Q: The target is a bacterial DNA-binding protein of the MmcQ/YjbR family: MKKNDLIEYIRTNYGSAPDYPWIKYPDYAVFRHRGNAKWFAIIMSVSADKIGAGDAEKVVDIVNVKAAPEMVGSLRLKDGIYPAYHMNKEHWVTIILDAEFSSEELKSLIDDSYRLTW

The starting design is an antibody Fv: VH: EVQLVQSGAEVKKPGESLKISCKGSGYTNTLPVVGWVRQMPGKGLEWMGDINLEDGRITYSEKFKVQVTISADKSISTAYLQWSSLKASDTAMYYCARTTVRLTDDDDEYAEYWGQGTLVTVSS VL: DIVMTQTPLSLSVTPGQPASISCRSSQSLVYSNGIIWLHWYLQKPGQSPQLLIYKLSNRASGVPDRFSGSGSGTDFTLKISRVEAEDVGVYYCSQETQGSTTFGQGTKVEIK

Predicted complex (target, then binder):
């Protein structure tokens, strides 16, 4: 699932519009619960080497999501899931946004994050 | 520990070129933006521009965008400030500053580190 | 550009007394999500500037709690509840609300 498709999916399925809180990173989007304002997804564009997904010259889109602490270790063994970039690595994982990562699995992980942050 | 080490003082003549550097150490890159600030003798601080070391995006102050070039070599964690033709009015202290932002569950943590400054003197 | 105006430009304080520095912006510093991108810096004699307060009221790491920032919209204040000798220097407010940064003129604080 591509970055823009994910933004629209979250908007329509969770009623959450993207917030852009960092002036120096205008493309970094945060998605919050309406009720408690907690973050459940953060979309970034980063150099692939920062997450161990390739060379420094390649820019990849990612999403950070919260995961159950007992599941974080097993999730990171899966292709396309990495230790959280910038977030608490015990509670978050990074998922690559490319054509190869399963859209159904991505949607499931977003839903888990949404429930964990309720 | 994050440290910023700037290149040494420069004495130049009007019309000469100059490139000064700001090298960072500390291997944790958390939203790495490096800014350049001018301080003319006896005057206040003026922001010149900044560069995002992750994607190479550069933002210039309107005042400085035609006067200087900001660049970086991220393989050596170094940002640069460059003049093609110095003027006597470029005599000043030049600081680099690095902003780091660490994300937590519902907020961000903000830190800022400054280099020691590079004195540039331009005189006939 | 957003113009930042500091008052006073110079301040002489008896040790142990409070100090207050005002900063006014030519337009609102409130970002779309309510964050106010107003910062305060101290430049001690012969030193590089250092961050004191970021995003209106947050103290930077290692900054004593005698420093506090407050304000709204276009009017901002840095307070030092009890000035100490180590607080001598020039204080600057700054903003980065539209992706570019501007500084106030500076306020020189001296011990009387």
């Amino acid at each position: 699932m591509k970055k823009n498709d994910l933004i629209e999916y979250i908007r329509t399925n969770y009623g959450s519009a993207p917030d852009y809180p960092w002036i120096k990173y205008p493309d970094y989007a945060v998605f919050r619960h309406r009720g408690n304002a907690k973050w459940f997804a953060i979309i970034m564009s980063v150099s692939a080497d920062k997450i161990g997904a390739g060379d420094a010259e390649k820019v990849v889109d990612i999403v950070n999501v919260k995961a159950a602490p007992e599941m974080v270790g097993s999730l990171r063994l899966k292709d396309g899931i990495y230790p959280a970039y910038h977030m608490n690595k015990e509670h978050w994982v990074t998922i690559i946004l490319d054509a190869e990562f399963s859209s159904e699995e991505l949607k499931s992980l977003i839903d888990d994050s949404y429930r964990l942050t309720w | 520990e994050v440290q910023l080490v700037q290149s040494g003082a420069e004495v130049k003549k009007p019309g000469e070129s100059l490139k000064i550097s700001c090298k960072g150490s500390g291997y944790t890159n958390t939203l790495p933006v490096v800014g350049w600030v001018r301080q003319m003798p006896g005057k206040g601080l003026e922001w010149m521009g900044d560069i995002n070391l992750e994607d190479g995006r550069i933002t210039y102050s309107e005042k400085f965008k035609v006067q200087v070039t900001i660049s970086a070599d991220k393989s050596i964690s170094t940002a640069y400030l460059q003049w093609s033709s110095l003027k006597a009015s470029d005599t000043a202290m030049y600081y680099c500053a690095r902003t780091t932002v660490r994300l937590t569950d519902d907020d961000d943590e903000y830190a800022e580190y400054w280099g020691q400054g590079t004195l540039v003197t331009v005189s006939s | 550009d957003i113009v930042m105006t500091q008052t006073p430009l110079s301040l002489s304080v008896t040790p142990g007394q409070p100090a207050s520095i005002s900063c006014r912006s030519s337009q609102s510093l409130v970002y779309s999500n309510g964050i106010i991108w107003l910062h305060w810096y101290l430049q001690k004699p012969g030193q590089s500037p250092q961050l004191l307060i970021y995003k209106l009221s947050n103290r930077a790491s290692g900054v004593p709690d005698r420093f506090s920032g407050s304000g709204s919209g276009t009017d901002f204040t840095l307070k030092i509840s009890r000035v100490e000798a180590e607080d001598v220097g020039v204080y600057y407010c700054s903003q980065e609300t539209q992706g570019s940064t501007t500084f106030g003129q500076g306020t020189k604080v001296e011990i009387k």

How does it sit on the target?

A: It gathers around a target loop bearing Trp22, Ile23, Lys24 and Tyr25, while the heavy chain also reaches Trp39, His86 and Met87. Binder residues carry H: for heavy or L: for light, target residues have no prefix, and numbering is sequential along each chain. Structures and outcomes alike are computed, with each verdict resting on a score for the predicted interface rather than an experiment.

Q: Taking that as the working design, what comes of asparagine in place of H:Asp108 and lysine in place of L:Gly99?

A: The variant is inferior by the score. H:Asp108 in CDR-H3 hydrogen-bonds to Trp22, and the backbone of L:Gly99 in CDR-L3 to Lys24. Adding positive charge near Lys24 may be unfavorable, but the variant's placement is too uncertain to show new contacts.

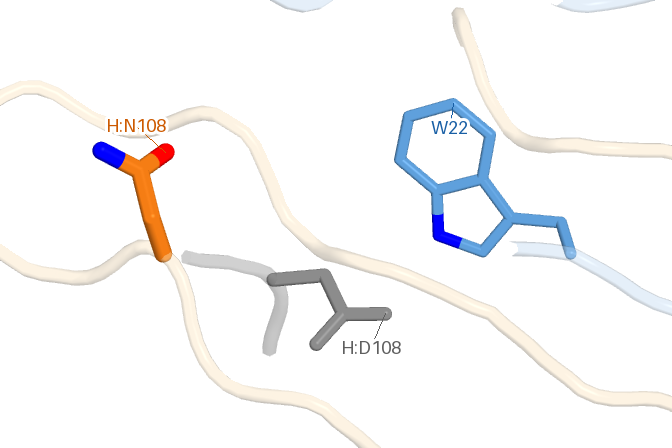
Asparagine (orange) in place of H:Asp108 (gray) is overlaid on the working design's pose beside target Trp22 (blue). The close-ups each come from a single predicted structure, whose polar contacts are dashed; the description keeps to bonds found in a majority of the models.

Q: What about asparagine in place of H:Thr30 and serine in place of H:Asp50?

A: They are predicted to impair binding greatly. H:Thr30 in CDR-H1 rests against His86, and H:Asp50 in CDR-H2 forms a salt bridge with Lys24. No reliable pose emerges, though neutral serine cannot keep that charge pairing, a plausible cost.

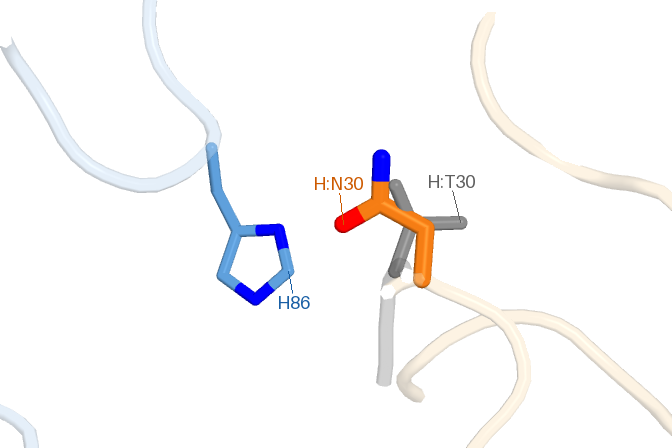
Asparagine in place of H:Thr30 is overlaid on the working design's pose near target His86.

Q: And tryptophan in place of H:Asp107, with methionine in place of L:Trp37?

A: By the score, this is far inferior. H:Asp107 in CDR-H3 only grazes Trp39, whereas the framework's L:Trp37 lies against Pro21 and Ile23. The new contacts are unresolved, so added bulk, the lost aromatic surface or both could be responsible.

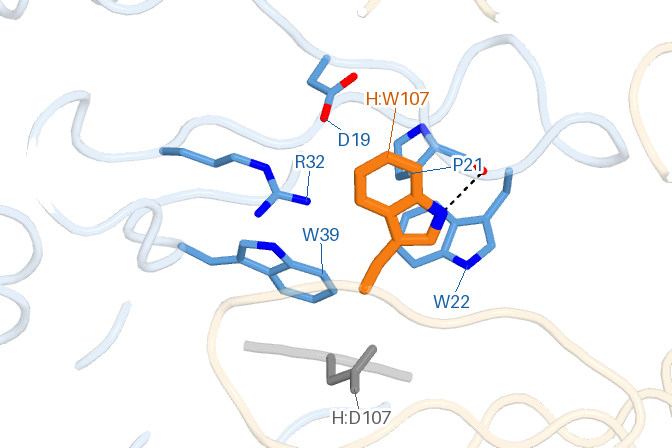
Tryptophan in place of H:Asp107 appears with target Asp19, Pro21, Trp22, Arg32 and Trp39.

Q: How do tryptophan in place of H:Val33 and glutamate in place of H:Asp108 fare?

A: The pair is predicted to diminish binding. H:Val33 in CDR-H1 fits against Lys24 and Tyr25, and H:Asp108 bonds to Trp22. Both replacements are larger and might crowd these sites, although there is no trustworthy pose to confirm it.

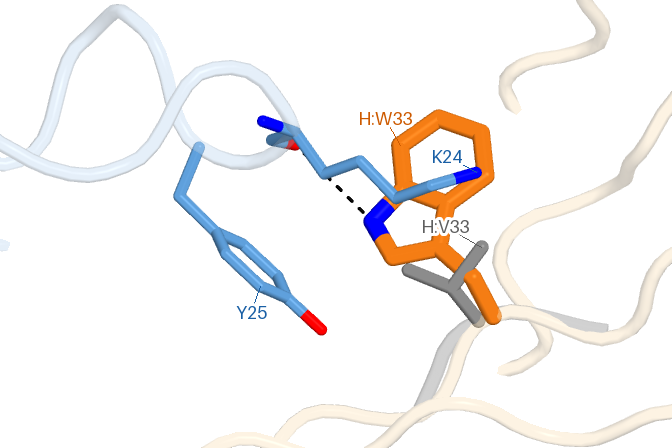
Tryptophan in place of H:Val33 is shown with target Lys24 and Tyr25.

Q: What follows from phenylalanine in place of H:Leu31 and asparagine in place of L:Tyr31?

A: Binding is predicted to be severely impaired. H:Leu31 in CDR-H1 nestles among Tyr25, Tyr28 and His86, while L:Tyr31 in CDR-L1 covers Ile23. The variant cannot be placed confidently, but small, polar asparagine seems a poor partner for isoleucine.

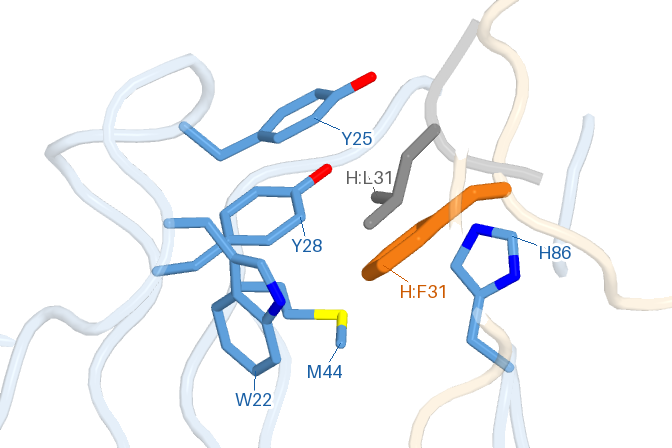
Phenylalanine in place of H:Leu31 appears among target Trp22, Tyr25, Tyr28, Met44 and His86.

Q: What about valine in place of H:Leu103 and proline in place of H:Asp105?

A: This CDR-H3 variant is greatly inferior by the score. H:Leu103 sits among Trp22, Trp39, His86 and Met87, while H:Asp105 forms a salt bridge with Lys66 and a hydrogen bond with Trp92. With no dependable new pose, the inference is that valine falls short or that proline sacrifices polar bonds and constrains the loop.

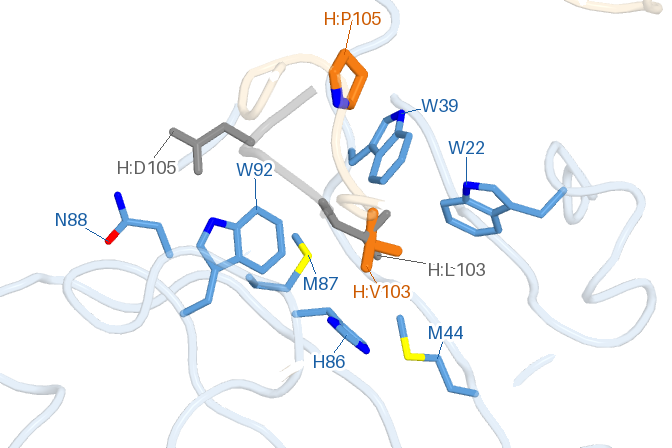
Valine in place of H:Leu103 and proline in place of H:Asp105 appear with target residues including Trp22, Trp39, Met87 and Trp92.

Q: And phenylalanine in place of both H:Leu31 and L:Tyr31?

A: Predicted binding is essentially unchanged, so the working design stays. H:Phe31 keeps leucine's neighbors and adds Trp22 and Met44, but loses a backbone hydrogen bond to Tyr25. L:Phe31 still covers Ile23. The earlier variant with H:Phe31 differs only in having L:Asn31, which suggests that the ring matters there and the hydroxyl much less.

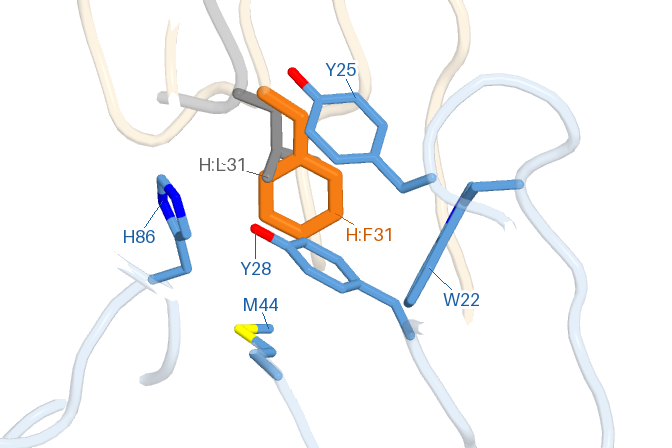
Phenylalanine in place of H:Leu31 is drawn with target Trp22, Tyr25, Tyr28, Met44 and His86.

Q: What do leucine in place of H:Arg57 and histidine in place of H:Leu103 do?

A: They are predicted to diminish binding sharply. H:Arg57 in CDR-H2 touches Pro26 and forms a salt bridge with Asp27, which leucine cannot make. Histidine may also be too polar for H:Leu103's largely hydrophobic pocket. The variant's arrangement is uncertain, and neither mutation can be singled out.

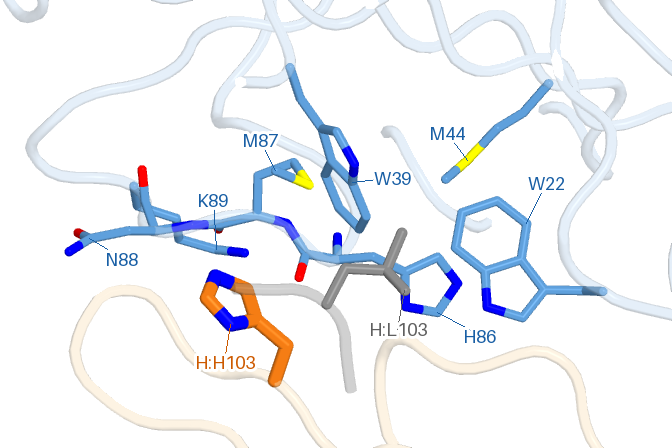
Histidine in place of H:Leu103 is overlaid on the working design's pose near target Trp22, Trp39, His86 and Met87.

Q: How about serine in place of H:Asp107 and isoleucine in place of L:Glu96?

A: This variant is superior by the score and becomes the working design. H:Ser107 brushes Trp39 as lightly as aspartate does. In CDR-L3, L:Glu96 hardly reaches Ile23 and Lys24, whereas L:Ile96 settles against Ile23. That hydrophobic match may help, as might shedding negative charge, but the mutations' shares are unknown.

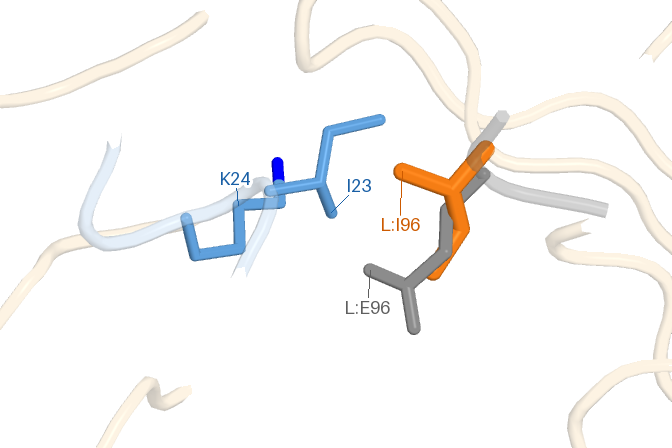
Isoleucine in place of L:Glu96 is shown with target Ile23 and Lys24.

Q: What comes of proline in place of H:Asp106 and aspartate in place of H:Ser107?

A: The score rates it far inferior. H:Asp106 in CDR-H3 lies against Lys38 and hydrogen-bonds through its backbone to Trp39, which H:Ser107 skims. The variant has no convincing pose. Proline, lacking an amide hydrogen, could disrupt that backbone bonding, and the restored aspartate may contribute.

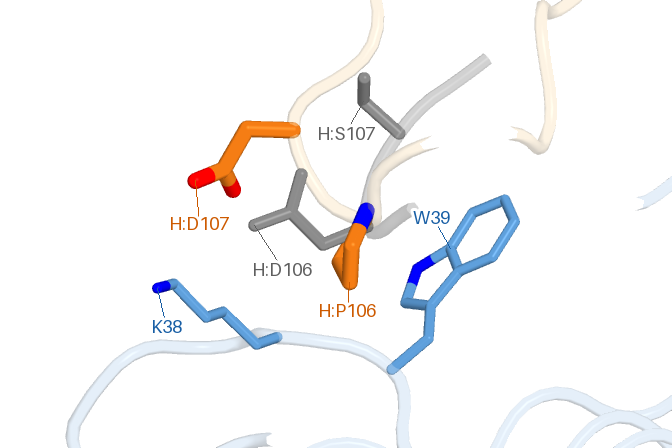
Proline in place of H:Asp106 and aspartate in place of H:Ser107 appear with target Lys38 and Trp39.

Q: And isoleucine in place of H:Leu31, with leucine in place of L:Ile96?

A: These are predicted to impair binding substantially. In the working design, H:Leu31 meets Trp22, Tyr25, Tyr28 and His86, and L:Ile96 meets Ile23. Both mutations preserve size and hydrophobicity, so branching may matter, though no reliable new contacts are available to explain the drop.

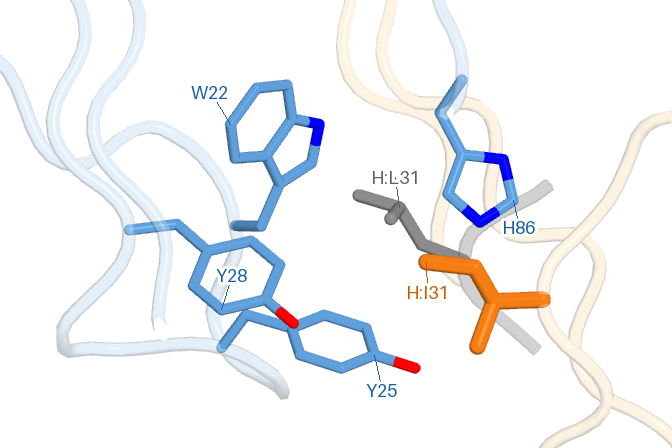
Isoleucine in place of H:Leu31 is drawn among target Trp22, Tyr25, Tyr28 and His86.

Q: What about alanine in place of H:Pro32 and serine in place of H:Asp55?

A: They are predicted to boost binding greatly, and both join the working design. H:Ala32 in CDR-H1 keeps proline's backbone hydrogen bond to Tyr25, and neither H:Asp55 nor H:Ser55 in CDR-H2 steadily touches the target, so their own contacts do not explain it. Elsewhere, H:Glu54 gains packing and a hydrogen bond with Tyr28, and the backbone of L:Gln98 bonds to Lys24. Meanwhile, H:Thr30 loses a backbone bond to His86, and H:Leu31 leaves Trp22. The loops may be settling into a better fit.

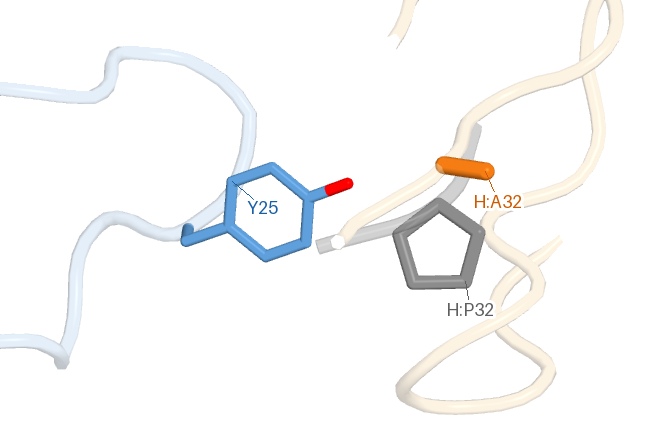
Alanine in place of H:Pro32 is shown beside target Tyr25.

Q: How do methionine in place of H:Leu31 and tyrosine in place of H:Leu103 fare?

A: Predicted binding is much diminished. H:Leu31 lies against Tyr25, Tyr28 and His86, and H:Leu103 against Trp22, Trp39, His86 and Met87. Flexible methionine might fit less snugly, or tyrosine might overfill its pocket, but the variant's pose is unresolved.

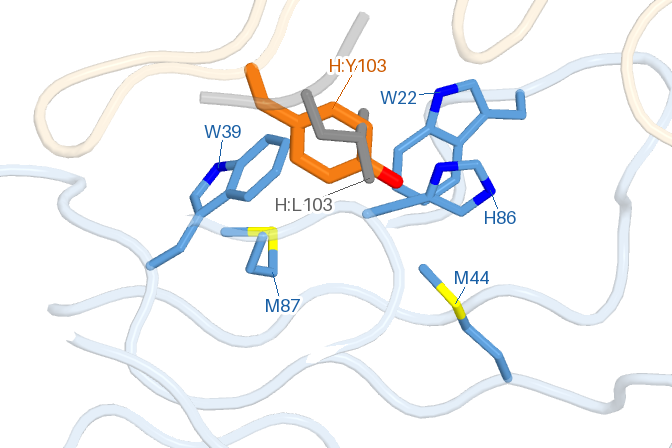
Tyrosine in place of H:Leu103 appears with target Trp22, Trp39, Met44, His86 and Met87.

Q: And proline in place of H:Ala32, with lysine in place of L:Gln98?

A: That variant is far inferior by the score. H:Pro32 retains the backbone bond to Tyr25, while L:Lys98 in CDR-L3 still touches Pro26 but loses the backbone bond to Lys24. H:Glu54 also stops resting against Tyr28. H:Thr30 regains His86, H:Leu31 regains Trp22, H:Val33 meets Tyr25, and the framework's H:Lys74 leaves the like-charged Lys50, evidently without compensating. Several shifts reverse those accompanying alanine, hinting that proline alters how the loops sit, though lysine near Lys24 could also hurt.

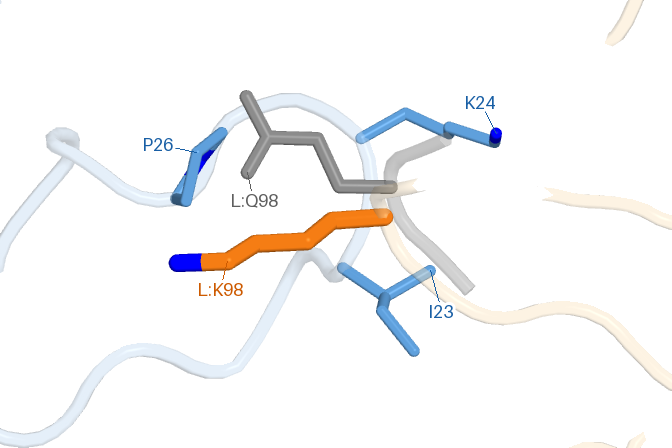
Lysine in place of L:Gln98 is shown with target Ile23, Lys24 and Pro26.

Q: Which design is best overall?

A: The one carrying H:Ala32, H:Ser55, H:Ser107 and L:Ile96, which is far superior to the start by the score and has a confidently predicted interface: VH: EVQLVQSGAEVKKPGESLKISCKGSGYTNTLAVVGWVRQMPGKGLEWMGDINLESGRITYSEKFKVQVTISADKSISTAYLQWSSLKASDTAMYYCARTTVRLTDDSDEYAEYWGQGTLVTVSS VL: DIVMTQTPLSLSVTPGQPASISCRSSQSLVYSNGIIWLHWYLQKPGQSPQLLIYKLSNRASGVPDRFSGSGSGTDFTLKISRVEAEDVGVYYCSQITQGSTTFGQGTKVEIK

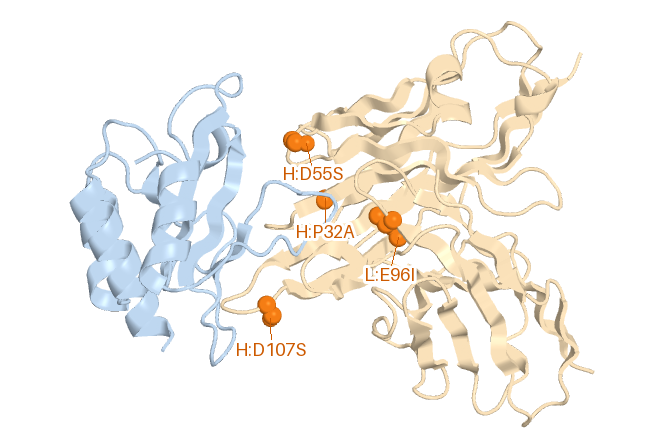
The whole final complex shows the target in pale blue and the binder in pale orange, with side chains that differ from the start as orange spheres.

Q: What does this target want from a binder?

A: The predictions favor hydrophobic contacts surrounded by polar bonds. H:Leu103 fills the pocket formed by Trp22, Trp39, His86 and Met87. H:Leu31 meets Tyr25, Tyr28 and His86, where phenylalanine also appears tolerable. Ile23 suits aromatic and aliphatic partners: L:Trp37, L:Ile96, and L:Tyr31 or L:Phe31.

Around these, they favor H:Asp50 pairing with Lys24, H:Glu54 hydrogen-bonding to Tyr28, Tyr85 and His86, and H:Asp105, H:Asp106 and H:Asp108 bonding to Trp92, Trp39 and Trp22, respectively. Compact H:Ala32, H:Val33, H:Ser55 and H:Ser107 complete the preferred set.

They disfavor L:Asn31 and variants that replace H:Leu103, remove those bonding aspartates, add lysine near Lys24, or put proline or tryptophan at the heavy-chain loop positions tried. Because the mutations come in pairs, most of these preferences remain inferences for any single position.